# Editing a minibinder against carbon monoxide dehydrogenase

The target is carbon monoxide dehydrogenase from unclassified Acidobacteriota, possibly a single domain of it.

Target sequence: MHLEGEFIVNADQREVYAFLTDPARIGPHLPDVKDVVIEDADRFTVTARVGVSHIKGTMTMKLEIRDRQPPVGTTVIGKGAGLGSVVDMVTGFTLEPLPAGFDAAPAGRSRVRWRADLTIAGRLAAFGPQGLLDRIARKNIDAFIAGIQAGLSAGAR

Starting binder sequence: SDFFFDGNMTSEEFKEELEEAIKIAKKKGDKEIEEAAKKILKNFDSDDETGEILGYYIIEMLLDN

Predicted starting complex, target first:
């Protein structure tokens, strides 16, 4: 399963790079996140809880940041388990500065181009056809992006 | 929306919401979601939390707000 997109943030490229590569800053914006355990600057583990109050599933993702090229981009490798399933993820982003609009933005502007390749096996693949899983992933990514945009705008003030 | 996390949805309420989601998916011609929702509903009593979680995502996508 391949996903990609782009979004704009009202922040300088260097600030965006620092935010997106800091597990402590991005963690609160992850959908359904319960816990983020940071092993070092490049390795962290995310646990998410999903479901209703009486039935809850967990998914744990071990993440490794690779190929840092500040302030331009990076790659993140993920391996996850939970919900009777395993997930392999290769994701990354690139940044470019945007010119000021008609009026100069106080914090600057940046474009984020992102990509993710996911391989899902087990019960999620058995119940969820790829089209459903793709739509779920996009909804969660949209929520994450909105949180990032809000978090970067607040910090720029 | 708060529907997905607002309270203690009973098994009966979950099945009713999923049946409504099937009707909406069918009306929209969304065959992939219709078939996924039917499969989850058929297997609900098998105590499969993965299917139930996917069912909540379908309900939110189609019945949100």
């Amino acid at each position: 399963m391949h996903l990609e997109g782009e979004f704009i943030v009202n922040a300088d490229q260097r600030e965006v790079y620092a935010f997106l590569t800091d597990p402590a800053r991005i963690g609160p914006h992850l959908p359904d996140v319960k816990d983020v355990v940071i092993e070092d600057a490049d390795r962290f583990t995310v646990t998410a809880r999903v479901g209703v109050s009486h039935i809850k599933g967990t998914m744990t993702m071990k993440l490794e940041i690779r190929d840092r090229q500040p302030p331009v981009g990076t790659t993140v490798i993920g391996k996850g388990a939970g919900l009777g399933s395993v997930v392999d993820m290769v994701t990354g982003f690139t940044l470019e500065p945007l010119p000021a609009g008609f009026d100069a933005a106080p914090a600057g502007r940046s474009r984020v181009r992102w990509r993710a390749d996911l391989t899902i096996a087990g019960r999620l693949a058995a119940f969820g056809p790829q089209g459903l899983l793709d739509r779920i992933a996009r909804k969660n990514i949209d929520a994450f992006i909105a949180g990032i945009q809000a978090g970067l705008s607040a910090g720029a003030r | 929306s708060d529907f997905f996390f607002d309270g203690n949805m009973t098994s009966e309420e979950f099945k009713e919401e999923l049946e409504e989601a099937i009707k909406i998916a069918k009306k929209k011609g969304d065959k992939e979601i219709e078939e996924a929702a039917k499969k989850i509903l058929k297997n609900f009593d098998s105590d499969d939390e993965t299917g139930e979680i996917l069912g909540y995502y379908i309900i939110e996508m189609l019945l949100d707000n």

All structures and outcomes here are computed predictions, unverified by experiment.

## 1. L54→E + Y57→L

Both positions lie in binder helix 3, where L54 rests on target L124 and F127, and Y57 on target V50 and I136. Binding is predicted to be diminished by the pair. The model no longer places the binder with confidence. A charge on this hydrophobic patch is a likely cost, though the lost ring may also matter. The starting design remains the parent, the best design so far.

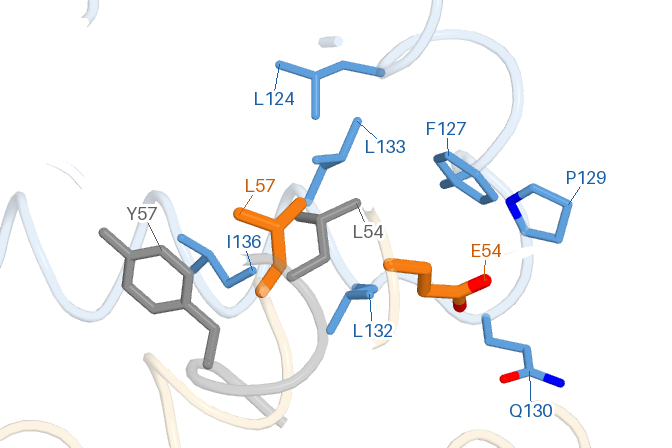
L54→E + Y57→L near target L124, F127 and I136, with old side chains gray, new ones orange and target residues blue. These views use one predicted model apiece and draw its polar contacts as dashes; the description keeps to bonds found in a majority of the models.

## 2. D2→K + G51→L

Binder loop residue D2 has no lasting contact, and G51 in helix 3 only grazes target F127. The modelled interface after these edits is plausibly more stable. L51 now packs against F127 and binder I53 gains target L83, while K2 stays free. Leucine may help by covering the ring and favoring a helix more than glycine does. Both edits are carried forward.

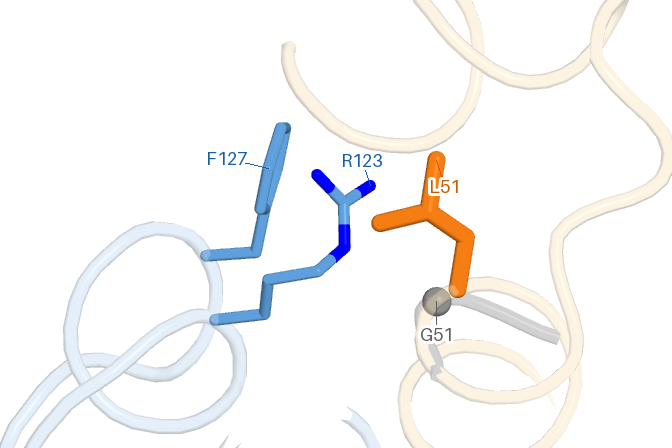
G51→L beside target R123 and F127.

## 3. I33→L + I58→V

Binder I33 in helix 2 and I58 in helix 3 both lean on target L132. This variant is predicted to bind about as tightly as the parent. V58 holds that contact, while L33 moves to target R135 and binder A36 picks up L132. The patch seems to tolerate modest aliphatic swaps. The parent stays.

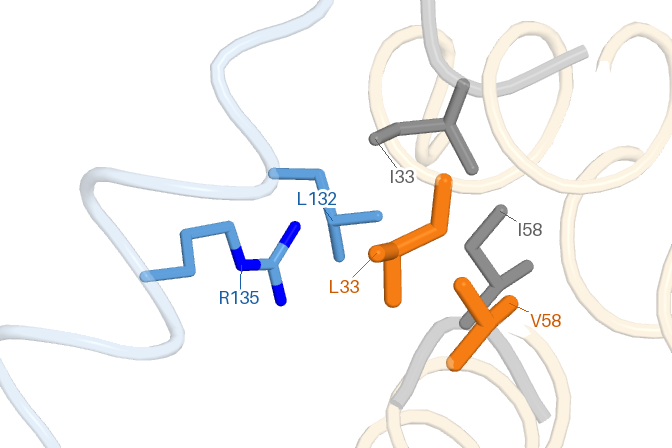
I33→L + I58→V with target L132 and R135.

## 4. K2→D + G7→L

Here two binder loop positions are examined: K2 is clear of the target, and the backbone of G7 hydrogen-bonds to target H54. Predicted binding is essentially unaffected. L7 loses that bond and just brushes target S53, and D2 makes no steady contact. This stretch probably contributes little, and neither edit is kept.

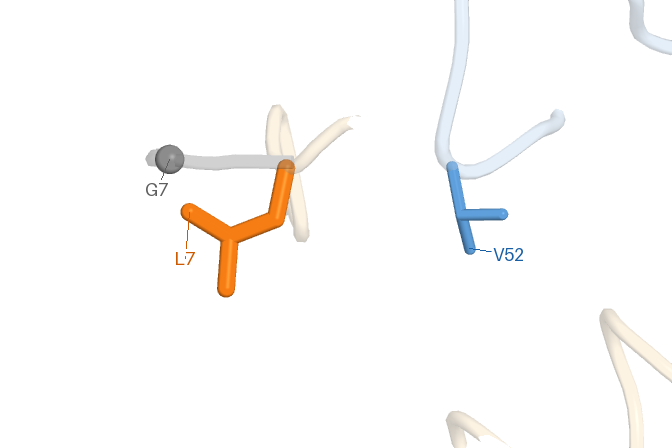
G7→L near target V52.

## 5. E52→T

Binder E52 in helix 3 lies against target I55. The modelled interface after the edit is plausibly more stable. T52 keeps the contact, binder F3 and N8 reach target I55 and H54, and binder E32 pairs with target R135, although helix 2 loses some packing. A small, uncharged side chain probably suits the isoleucine better than a carboxylate does. This becomes the parent.

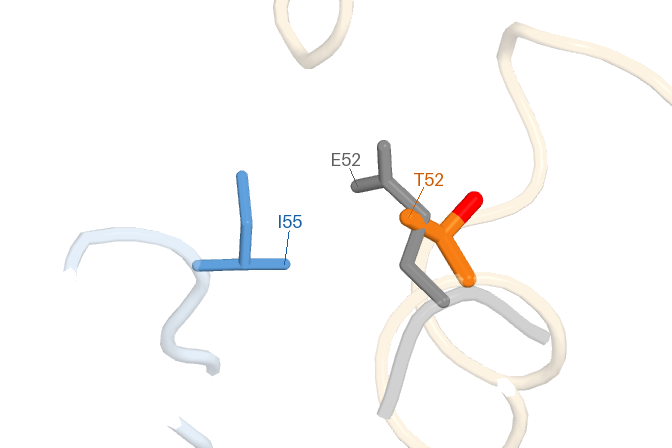
E52→T next to target I55.

## 6. E49→Q + I58→M

In binder helix 3, E49 touches target L83 and I58 touches target L132. The variant is predicted to bind far less tightly than the parent. The binder shifts: Q49 lets go, and M58 lands on target L124, F127 and I136. Since valine was tolerated at 58, the longer methionine may be forcing the move, but the edits are not separated. Both are dropped.

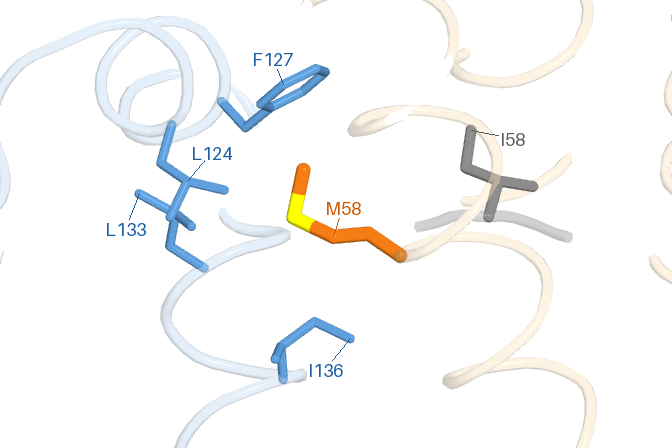
I58→M near target L124, F127 and I136, with the old binder laid onto the new pose.

## 7. F4→D + K39→L

Here the edits fall on binder F4, a loop residue with no steady contact, and K39 in helix 2, which lies on target F127 and hydrogen-bonds to the backbone of target A126. Predicted binding is diminished. L39 keeps F127 but cannot donate the bond, and D4 stays off the target. Losing the polar tip at 39 may contribute. The parent is unchanged.

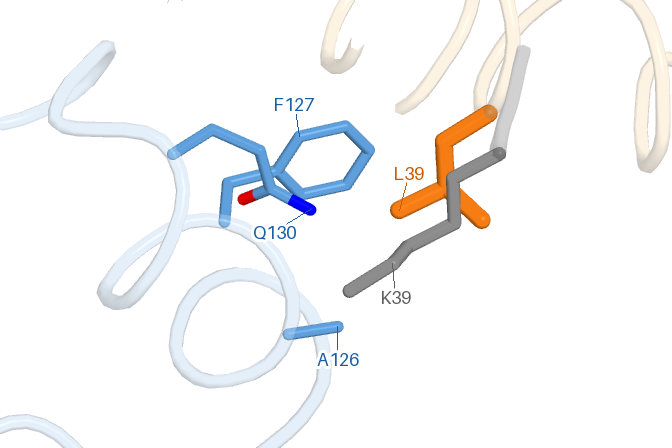
K39→L with target A126, F127 and Q130.

## 8. L51→E + Y57→F

Binder L51 covers target F127, while Y57 packs on target G51, V52 and I136 and hydrogen-bonds to the backbone of that glycine. The modelled interface after these edits is plausibly less stable. E51 keeps F127 and gains a salt bridge to target R123, but F57 retains only I136. The new ion pair apparently cannot repay the loss of the hydroxyl or the leucine. Neither edit is kept.

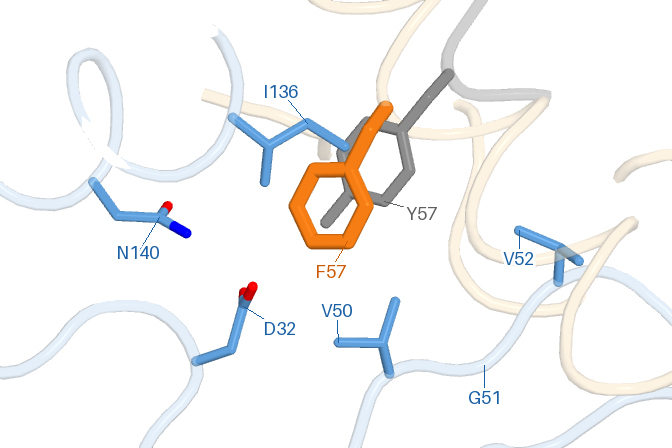
Y57→F near target V50, G51, V52 and I136.

## 9. I33→M + K39→R

In binder helix 2, I33 touches target L132 and R135, and K39 engages target A126 and F127. This variant is predicted to bind more tightly than the parent. M33 and R39 pack on those same partners, though the backbone bond to A126 is not seen. Longer side chains may fit more snugly, but the contacts do not explain the gain. Both edits join the parent.

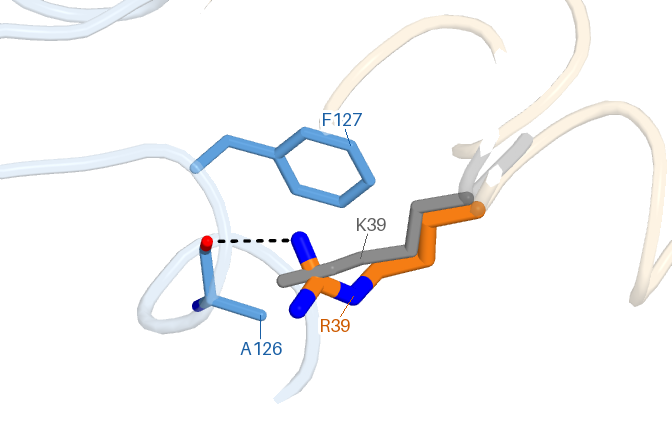
K39→R beside target A126 and F127.

## 10. D6→N + T50→V

Here the pair examined is binder D6, a loop residue off the interface, and T50 in helix 3, which packs on target L83 and R123 and hydrogen-bonds to the L83 backbone. Binding is predicted to weaken. V50 preserves the packing but loses the bond, the binder shifts, and N6 makes no lasting contact. Valine closely matches threonine in shape, so the missing hydroxyl is the likely cause. The parent stays.

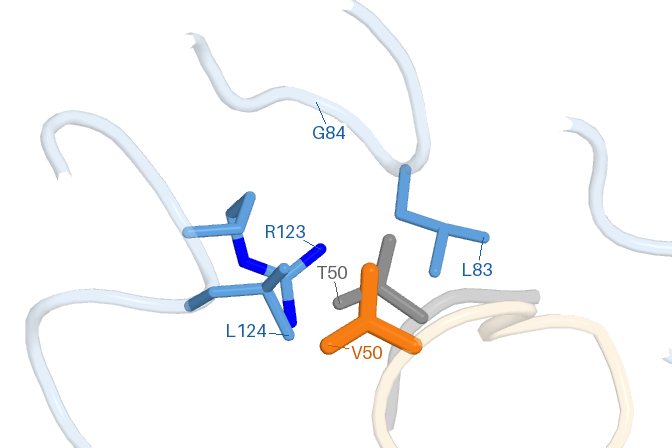
T50→V with target L83, G84, R123 and L124.

## 11. F5→L

Binder loop residue F5 has no steady partner on the target. The modelled interface after the edit is plausibly as stable as before. L5 has no partner either, which probably explains the indifference. It is not carried forward.

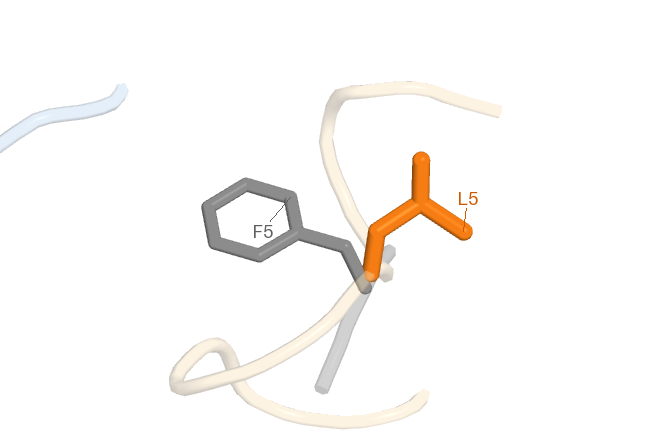
F5→L, with no target residue close enough to draw.

## 12. F5→L + Y57→E

Binder F5 is off the interface, while Y57 spans target V50, G51, V52 and I136 and bonds to the glycine's backbone. The variant is predicted to bind about as tightly as the parent. E57 forms salt bridges with target R135 and K139 and lies along V52, L132 and I136. Since F5→L alone was neutral, this looks like an even trade of the tyrosine's contacts for ion pairs. The parent stays.

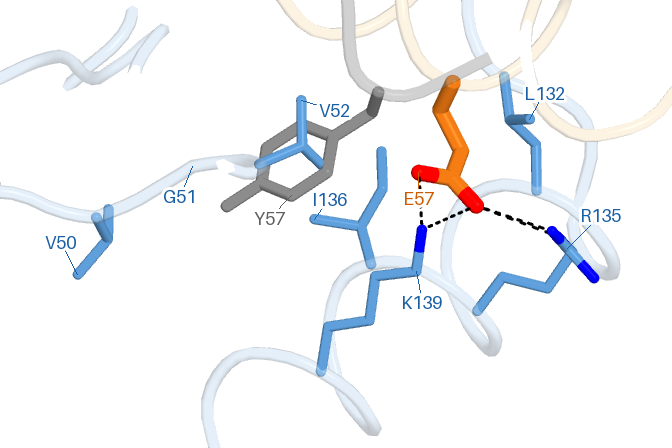
Y57→E with target V52, L132, R135, I136 and K139.

## 13. I40→V + I53→E

Here two binder isoleucines are examined: I40 in helix 2 rests on target F127, and I53 in helix 3 on target I55 and K56. Predicted binding is greatly diminished, and no reliable placement emerges. A carboxylate at 53 probably sits badly against the largely nonpolar target loop despite the nearby lysine, and V40 may offer F127 less cover. Both edits are dropped.

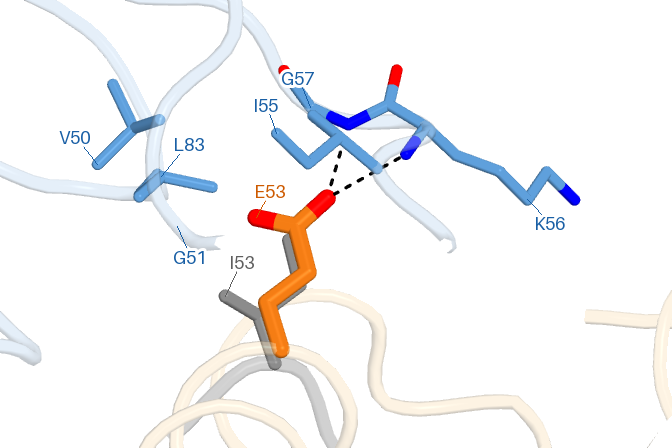
I53→E near target V50, I55, K56 and L83.

## 14. R39→Q + Y57→W

Binder R39 packs on target A126 and F127, and Y57 holds its bonded position against target V50, G51, V52 and I136. The modelled interface after these edits is plausibly much less stable. Q39 trades A126 for a hydrogen bond to target Q130. W57 reaches target L83 but loses G51 and V52, perhaps because the larger ring cannot sit as tyrosine does. Either edit could be responsible, and neither is kept.

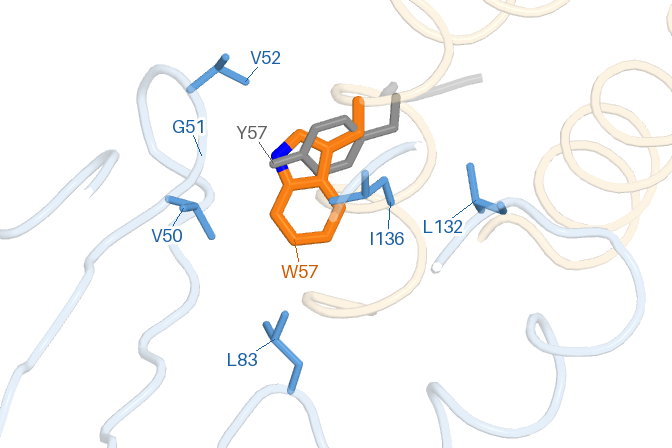
Y57→W near target V50, V52, L83 and I136.

## 15. Y57→N + E60→Y

Binder Y57 lies between the target's V50–V52 stretch and I136. One turn along helix 3, E60 touches target V52 and forms a salt bridge with target K139. This variant is predicted to bind far less tightly than the parent. N57 keeps only I136, and Y60 finds no steady partner. Losing packing, a hydrogen bond and an ion pair together probably loosens this end of the helix. The parent stands.

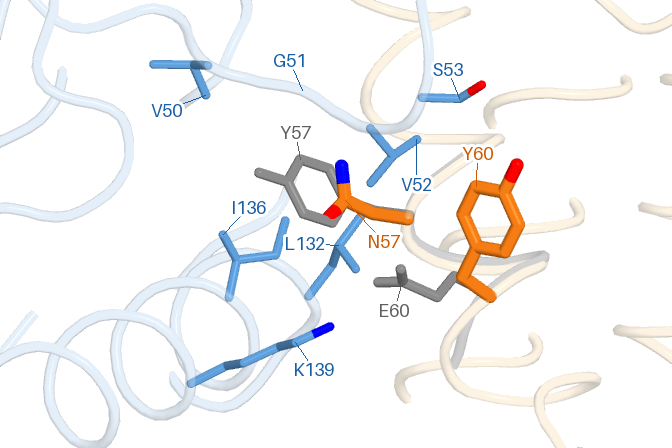
Y57→N + E60→Y near target V52, I136 and K139.

## 16. R39→Y + T50→A

Here the edits replace binder R39, which lies on target A126 and F127, and T50, which packs on target L83 and R123 and bonds to the L83 backbone. Predicted binding is diminished. Both new residues keep the packing, but A50 loses the hydrogen bond. As in step 10, the hydroxyl is implicated, though the lost charge at 39 may also count. Neither edit is kept.

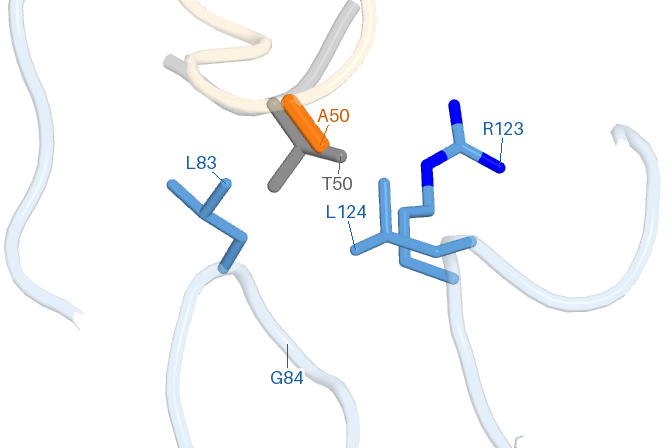
T50→A with target L83, G84, R123 and L124.

## 17. Y57→E + L62→Y

In binder helix 3, Y57 contacts target V50, G51, V52 and I136, while L62 has no lasting contact. The modelled interface after these edits is plausibly more stable. E57 again bridges target R135 and K139, and binder E32, M33 and A36 settle on target P129. Y62 stays off the target. E57 brought no gain in step 12, so Y62 may help indirectly, but the contacts do not show how. Both edits are carried forward.

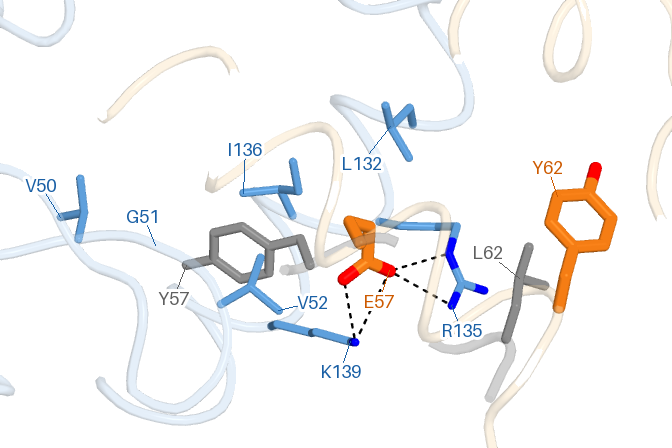
Y57→E + L62→Y, with target V52, L132, R135, I136 and K139.

## The final design

The best design comes from step 17 and carries D2→K + I33→M + K39→R + G51→L + E52→T + Y57→E + L62→Y. It is predicted to bind far better than the start, with a confidently modelled interface.

Final binder sequence: SKFFFDGNMTSEEFKEELEEAIKIAKKKGDKEMEEAAKRILKNFDSDDETLTILGYEIIEMYLDN

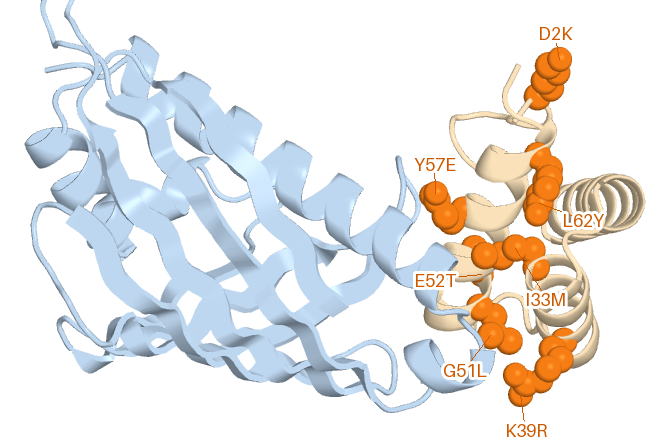
The final complex, with the target pale blue, the binder pale orange and side chains that differ from the start as orange spheres.

## What this target wants from a binder

The predictions favor a hydrophobic core over target L124, F127, P129 and L132, supplied by binder M33, A36, L51, L54 and I58. Beside it, target I55 suits a small, uncharged threonine at binder position 52 and a nonpolar isoleucine at 53.

At the edges they favor specific polar groups: the hydroxyl of binder T50 for the backbone of target L83, and a long, basic residue at binder 39 to lie on target F127 and reach the A126 backbone. Binder E60 pairs with target K139. Binder position 57 accepts either tyrosine, bonded to target G51, or glutamate, paired with target R135 and K139.

The predictions disfavor glutamate at binder 51, 53 or 54, methionine at 58, uncharged residues at 39, loss of the hydroxyl at 50 or the acid at 60, and leucine, phenylalanine, tryptophan or asparagine at 57. Each was tried only alongside another edit, so these cautions are inferences.